Student: What surface does this nanobody cover on its target, a HypC/HybG/HupF family hydrogenase formation chaperone from a Candidatus Bathyarchaeota archaeon?

The target: MCWGVPARVLKLEKFKALVDFGGGIEREVLVAVEDLKVGDYVIVHAGIAISKIDKEEALKVLEAYMDMTIQLAREDGLNEEDVKQYYRELMSEISGGINHE

The starting nanobody: QVQLVESGGGLVQAGGSLRLSCAASESISSLYNMGWFRQAPGPEREFVATITSDGRSTYYRNSVKGRFTISRDNAKNTVYLQMNNMKPEDTAVYYCAATPPLFPHPARFAEYWGQGTQVTVSS

Here is the predicted structure of the unmutated complex.
Amino acid sequence: MCWGVPARVLKLEKFKALVDFGGGIEREVLVAVEDLKVGDYVIVHAGIAISKIDKEEALKVLEAYMDMTIQLAREDGLNEEDVKQYYRELMSEISGGINHE
Amino acid sequence: QVQLVESGGGLVQAGGSLRLSCAASESISSLYNMGWFRQAPGPEREFVATITSDGRSTYYRNSVKGRFTISRDNAKNTVYLQMNNMKPEDTAVYYCAATPPLFPHPARFAEYWGQGTQVTVSS
């Protein structure tokens, strides 16, 4: 029942990392995984990077959160398109934008 | 530790207005999506409104759109909820919350909560 948030590592120290959650939100987190590198994707929970994931896994996690929120939208009075647009923006930033790889 | 303190609650007649404030103890508001939730008698807090960390996007529960406006002043570490044309169903304890950069629902995504302020709308 822990809700980890995908993020990308921007800067790295021995026990700390600066991570980007998307939308320009950067936070310093403690590192609890081995062999972390700048550019890696992590799951952050309670201020701690607790696992490494790849980009595809990060996108799947965001999609799952979006789907969960959309399922609740009718009961909670939320506009489903607002939820979709929010997560599209995050997933676009996780994808690194358009770069010619 | 981050503290969030709500103020501005009280009793208002139906059709009236109130403005809630949520002061943060440090510059956390610029790093989080900030939101308001409310709890009427019952177990669950319901989403009311959120504003992104940069203040550029706002999202509202459908039942409050057009009546409530969320805003933030990052220089003051404060988030506001302007509530107009209030209705008895708006009666609740209103909570301020700081969430990581996820859509601020469900409420369990919130990392920090205020203690709440009572809002009562009489008919």
């Amino acid at each position: 029942m822990c809700w980890g948030v995908p993020a990308r590592v921007l800067k790295l120290e021995k026990f700390k990392a600066l991570v980007d959650f998307g939308g320009g939100i950067e936070r310093e987190v403690l590192v609890a995984v081995e062999d972390l590198k700048v550019g890696d994707y992590v799951i952050v929970h309670a201020g701690i990077a607790i696992s490494k994931i790849d980009k595809e896994e990060a996108l799947k996690v965001l999609e799952a959160y979006m789907d969960m929120t959309i399922q609740l939208a009718r009961e909670d009075g939320l506009n489903e398109e607002d939820v979709k647009q929010y997560y599209r923006e995050l997933m676009s930033e996780i994808s690194g934008g358009i770069n010619h790889e | 530790q981050v503290q969030l303190v709500e103020s501005g609650g009280g009793l208002v007649q139906a059709g009236g207005s109130l403005r809630l404030s949520c002061a943060a103890s440090e510059s956390i508001s610029s790093l989080y999506n900030m939101g308001w939730f409310r709890q009427a008698p019952g177990p669950e807090r319901e989403f009311v409104a959120t504003i992104t960390s940069d203040g550029r996007s706002t999202y509202y529960r459908n039942s409050v759109k057009g009546r409530f406006t969320i805003s933030r002043d990052n220089a003051k570490n404060t988030v506001y909820l302007q509530m107009n044309n209030m209705k008895p169903e708006d009666t609740a304890v209103y909570y301020c919350a700081a969430t990581p950069p996820l859509f601020p629902h469900p409420a369990r995504f919130a990392e920090y909560w205020g203690q709440g302020t009572q809002v009562t709308v009489s008919s």

Tutor: It covers a helical stretch from Tyr65 to Leu90 and a neighboring patch that includes Trp3, Val5, Phe21, Ile25 and Arg27. Numbering is sequential along each chain, without any antibody scheme. Every complex here is a model, and every binding outcome is a prediction drawn from it.

Student: Each mutant is compared with its parent, the best design so far. What does Leu102Gly do in the binder's CDR3?

Tutor: It is predicted to weaken binding. Leu102 rests against the target's Val5 and Tyr65. Glycine removes that hydrophobic side chain and loosens the backbone, and the mutant has no reliable placement.

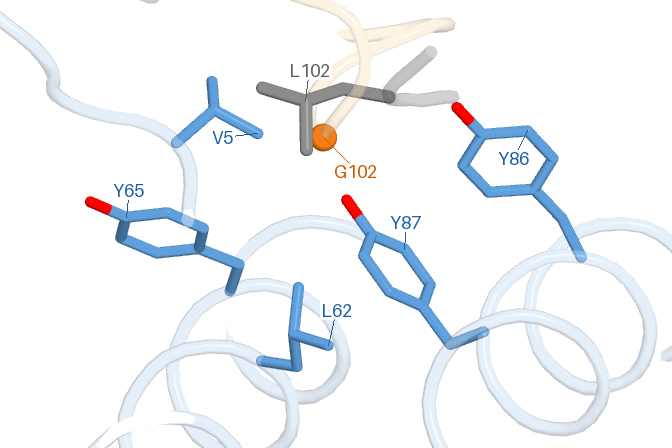
Leu102Gly near the target's Val5 and Tyr65, with the old side chain gray, the new residue orange and target residues blue. Dashes in these pictures mark polar contacts in a single prediction; some don't hold up in repeat predictions, and the text doesn't count them.

Student: And Tyr32Ile, in CDR1?

Tutor: That is a poorer predicted binder, with an uncertain position. Tyr32 only grazes the target's Arg27, so its contacts hardly explain the loss.

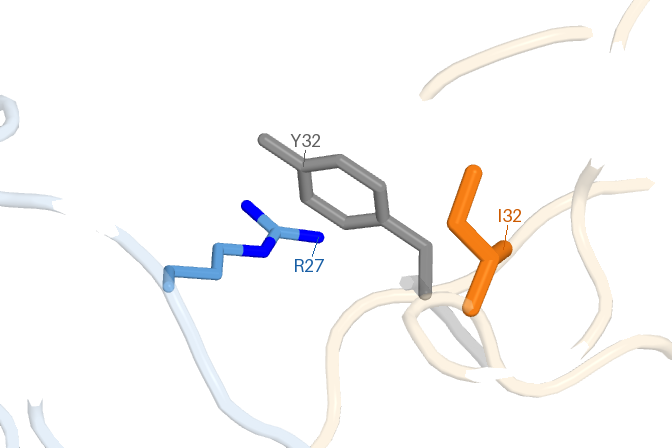
Tyr32Ile beside the target's Arg27.

Student: What about Leu102Asn?

Tutor: It is predicted to impair binding, and no clear pose emerges. Asparagine is near leucine in size, but its polar amide probably substitutes poorly against the target's Val5 and Tyr65.

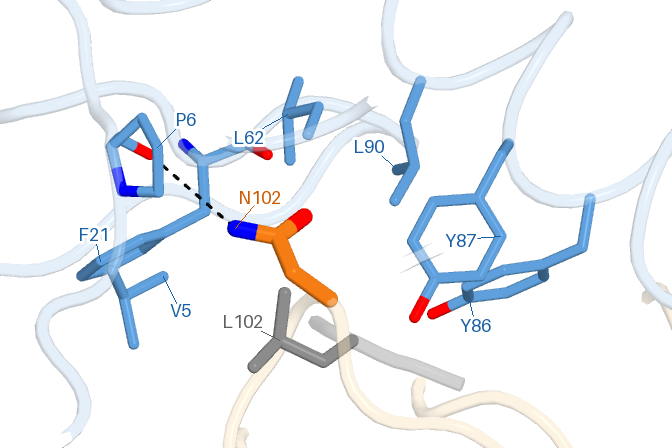
Leu102Asn near the target's Val5, Tyr86 and Tyr87.

Student: How does Pro101Leu+Leu102Pro+Phe103Asn fare in CDR3?

Tutor: It is predicted to destabilize the complex. Besides Leu102's contacts, it puts at risk Pro101's packing on the target's Phe21 and Ile25, and Phe103's among Thr69, Leu78, Val83, Tyr86 and Tyr87. Moving a proline may also reshape the loop. The pose is unresolved, and no single replacement can be blamed.

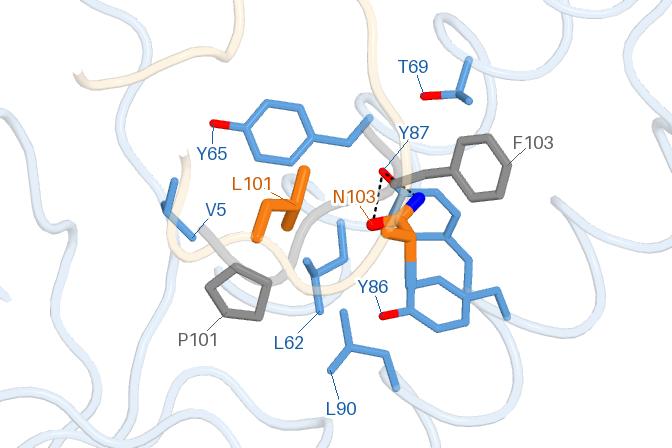
Phe103Asn and Pro101Leu with the target's Val5, Tyr65, Thr69, Tyr86 and Tyr87.

Student: What comes of Leu31Glu, in CDR1?

Tutor: Predicted binding is about the same, so the parent stays. Leu31 merely brushes target residues 25 to 27, whereas glutamate lies against Arg27 and forms a backbone hydrogen bond with it. Pro101 loses its backbone bond to the target's Tyr86, perhaps offsetting the gain.

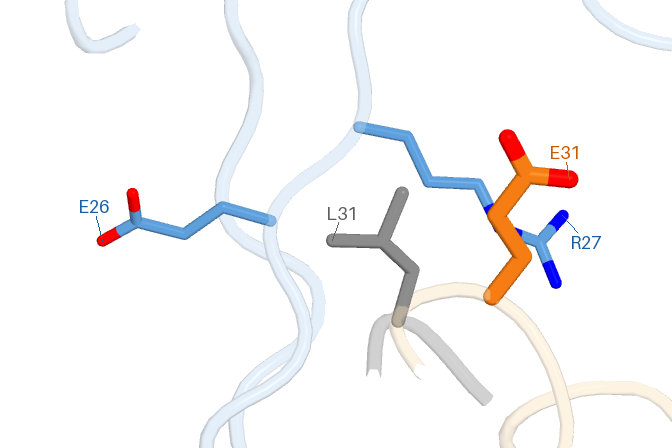
Leu31Glu beside the target's Glu26 and Arg27.

Student: And Tyr59His+Pro101Arg+Phe109Gly, across CDR2 and CDR3?

Tutor: This is a much poorer predicted binder, without a dependable pose. In the parent, Tyr59 lies against the target's Asp82 and Tyr86, Pro101 against Phe21 and Ile25, and Phe109 against Trp3 and Tyr65. Shrinking or removing aromatic rings and putting a charge by a hydrophobic patch could each contribute.

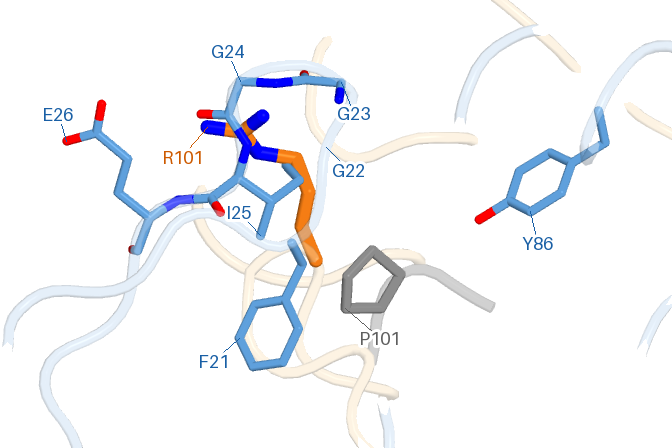
Pro101Arg, laid onto the parent's pose, near the target's Phe21, Ile25 and Tyr86.

Student: What happens with Glu111Arg, in CDR3?

Tutor: Binding is predicted to weaken, and the placement becomes doubtful. Glu111 forms a salt bridge with the target's Arg27, so arginine plausibly turns attraction into repulsion.

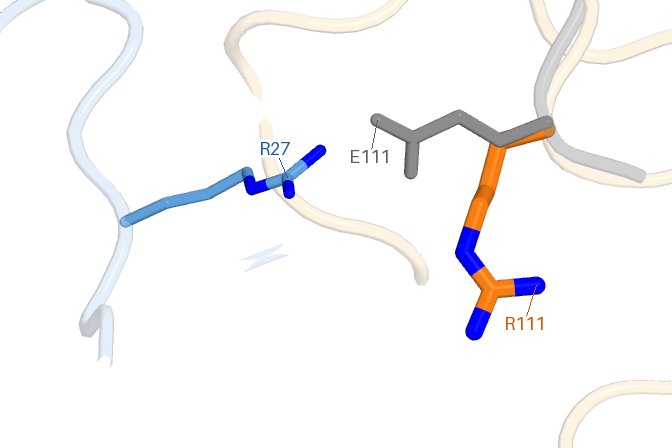
Glu111Arg, laid onto the parent's pose, by the target's Arg27.

Student: And Arg108Leu, in the same loop?

Tutor: It is predicted to impair binding. Arg108 only skims the target's Trp3 and Met68, and the mutant cannot be placed with confidence, so the contacts leave this unexplained.

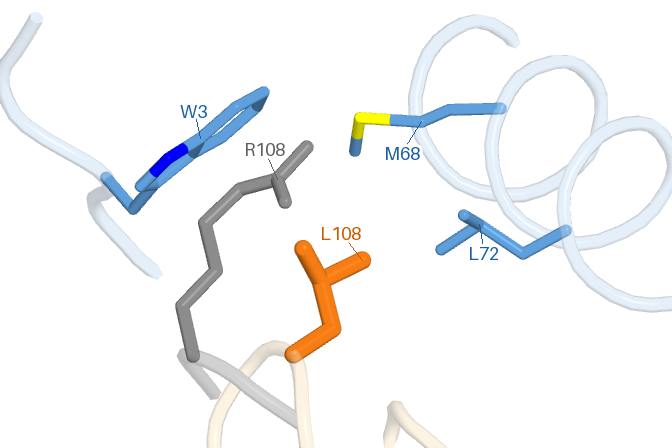
Arg108Leu near the target's Trp3, Met68 and Leu72.

Student: What does Phe103Glu do?

Tutor: It is predicted to destabilize the complex severely, leaving no trustworthy pose. The phenyl ring sits among the target's Leu78, Val83, Tyr86 and Tyr87. A carboxylate there would probably give up water without finding a compensating charge.

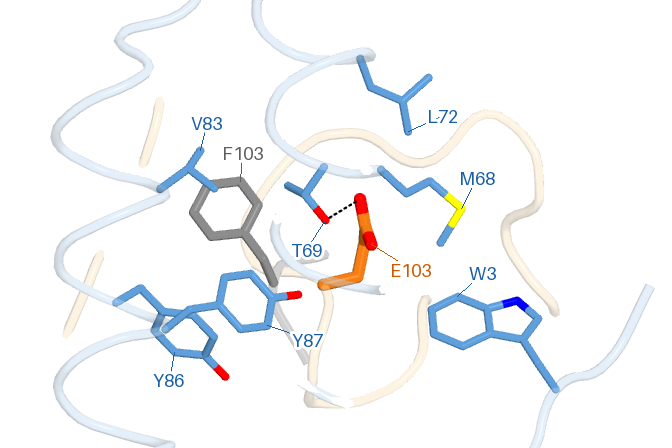
Phe103Glu with the target's Thr69, Val83, Tyr86 and Tyr87.

Student: How about Ser53Ala, in CDR2?

Tutor: It is predicted to strengthen binding and becomes the parent. Both residues touch the target's Ile25, whose nonpolar side chain may prefer a methyl to a hydroxyl. The binder's Leu31 also gains a backbone hydrogen bond to the target's Arg27.

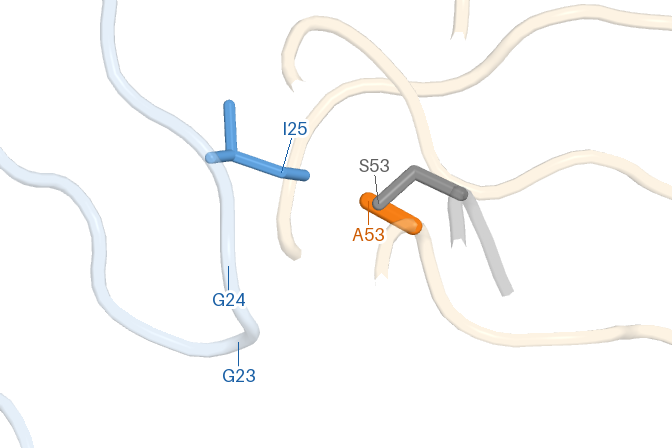
Ser53Ala beside the target's Gly23, Gly24 and Ile25.

Student: And Pro106Leu, in CDR3?

Tutor: This is a better predicted binder, and it is carried forward. Proline meets the target's Leu72, while the longer leucine reaches Thr69 too. CDR2 also gains contacts, with Thr52 and Ala53 meeting the target's Gly23 and Gly24. Some are lost, including Leu102's backbone bond to the target's Tyr86, so the benefit may reflect a broader resettling.

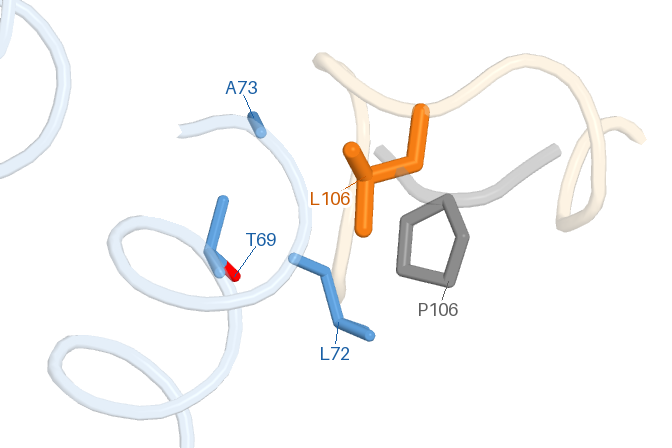
Pro106Leu near the target's Thr69, Leu72 and Ala73.

Student: What does Leu102Gly do in this parent?

Tutor: It is predicted to weaken binding sharply, with no well-defined pose. Leu102 still lies against the target's Val5 and Tyr65, and apparently nothing here makes up for its removal.

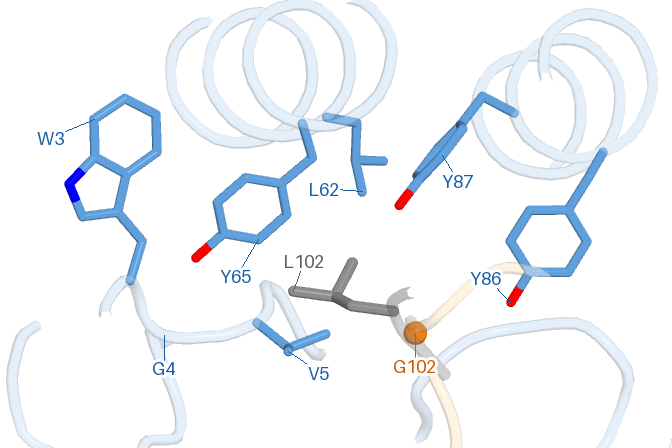
Leu102Gly near the target's Val5, Tyr65, Tyr86 and Tyr87.

Student: What about Phe109Tyr?

Tutor: Predicted binding is essentially unchanged, and the parent stays. Phe109 by now only grazes the target's Trp3. Tyrosine makes fuller contact, but Leu106 loses the target's Thr69, which may even things out.

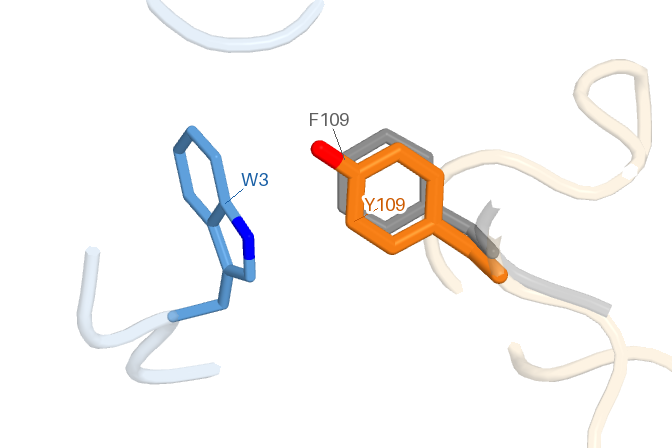
Phe109Tyr beside the target's Trp3.

Student: And Glu111Asp?

Tutor: It leaves predicted binding about level and is not kept. In this parent Glu111 has only a faint contact with the target's Arg27, as does the shorter aspartate, which preserves the charge.

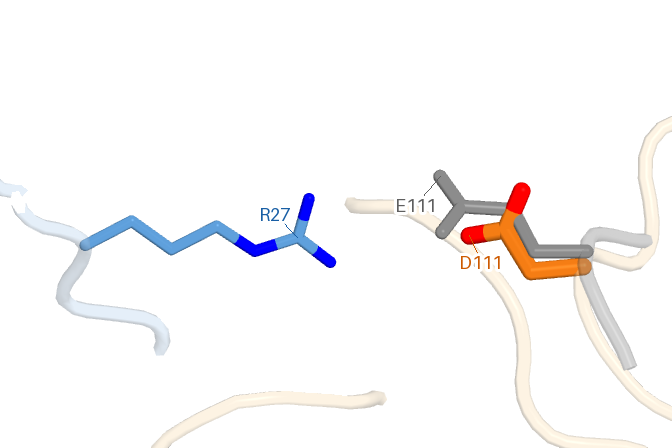
Glu111Asp near the target's Arg27.

Student: How does Thr52Phe+Tyr59Phe+Phe103Gln fare, across CDR2 and CDR3?

Tutor: It is predicted to impair binding greatly. Residue 52 moves from the target's Gly23 to Tyr86. Residue 59, lacking its hydroxyl, loses a hydrogen bond to Glu89 and shifts toward Leu78 and Val83. Phe103 in this parent lies against the target's Trp3, Tyr65 and Met68; glutamine bonds to Trp3's backbone and touches Val5 and Tyr65, but gives up Met68. The binder's Asn33 also loses its hydrogen bond to the target's Tyr86. The interface rearranges, and the causes cannot be separated.

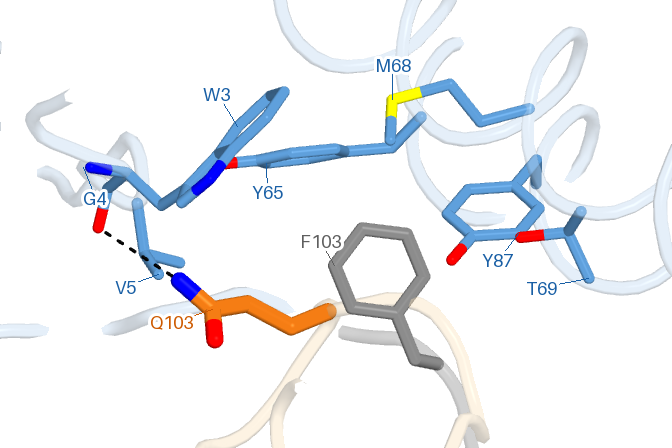
Phe103Gln among the target's Trp3, Val5, Tyr65 and Met68.

Student: And Leu102Gly+His105Phe+Glu111Asp, all in CDR3?

Tutor: Together they are predicted to stabilize the complex, and all are kept. Gly102 gives up leucine's packing but makes backbone hydrogen bonds to the target's Tyr86 and Tyr87, while Pro101 and Phe103 lose theirs. Phe105 retains histidine's contacts with the target's Leu78, Val83 and Tyr86 and adds Thr69. Asp111 has no lasting contact.

On this same parent, Leu102Gly alone is predicted to be very harmful and Glu111Asp alone neutral. Perhaps the more hydrophobic Phe105 anchors the loop so that glycine's flexibility becomes useful, but His105Phe never appears alone, so the credit belongs to the combination.

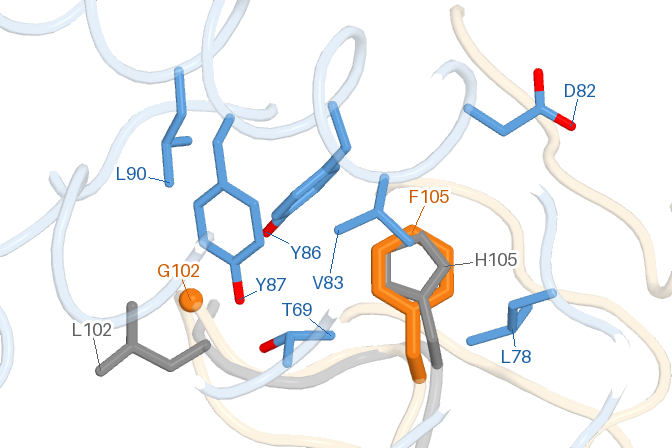
His105Phe and Leu102Gly with the target's Thr69, Leu78, Val83, Tyr86 and Tyr87.

Student: Which design is best overall?

Tutor: That one, which carries Ser53Ala+Leu102Gly+His105Phe+Pro106Leu+Glu111Asp. It is a far better predicted binder than the start, with a confidently modeled interface.

Its sequence: QVQLVESGGGLVQAGGSLRLSCAASESISSLYNMGWFRQAPGPEREFVATITADGRSTYYRNSVKGRFTISRDNAKNTVYLQMNNMKPEDTAVYYCAATPPGFPFLARFADYWGQGTQVTVSS

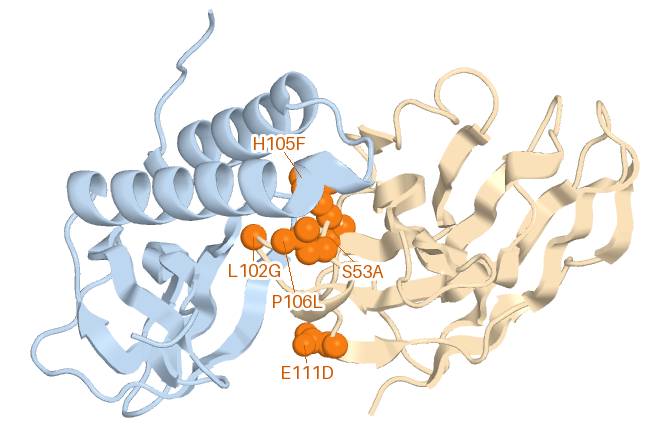
The whole final complex, with the target pale blue, the binder pale orange and side chains that differ from the start as orange spheres.

Student: So what does this target want from a binder?

Tutor: The predictions favor a largely hydrophobic CDR3. Pro101 covers the target's Phe21 and Ile25, Phe103 meets Trp3, Val5, Tyr65 and Met68, Phe105 sits among Thr69, Leu78, Val83 and Tyr86, and Leu106 rests on Leu72. At binder position 102 they prefer leucine, except that glycine is favored in company with Phe105 and Asp111. They also favor a small nonpolar residue at 53, against the target's Ile25. Position 109 accepts phenylalanine or tyrosine, and 111 either acidic residue.

Around this core, the best model has hydrogen bonds from the binder's Asn33 to the target's Tyr86 and from Ser57 and Tyr59 to Glu89. The framework's Arg61 and Asn62 bond to the backbone of the target's Asp76 and Gly77, and Lys65 pairs with Asp82, though none of these is varied alone.

The predictions disfavor a charge at 103, and every mutant that removes its ring fares worse. They also argue against asparagine or an unaccompanied glycine at 102, arginine at 111, and the replacements Tyr32Ile and Arg108Leu, however slight the original residues' contacts look.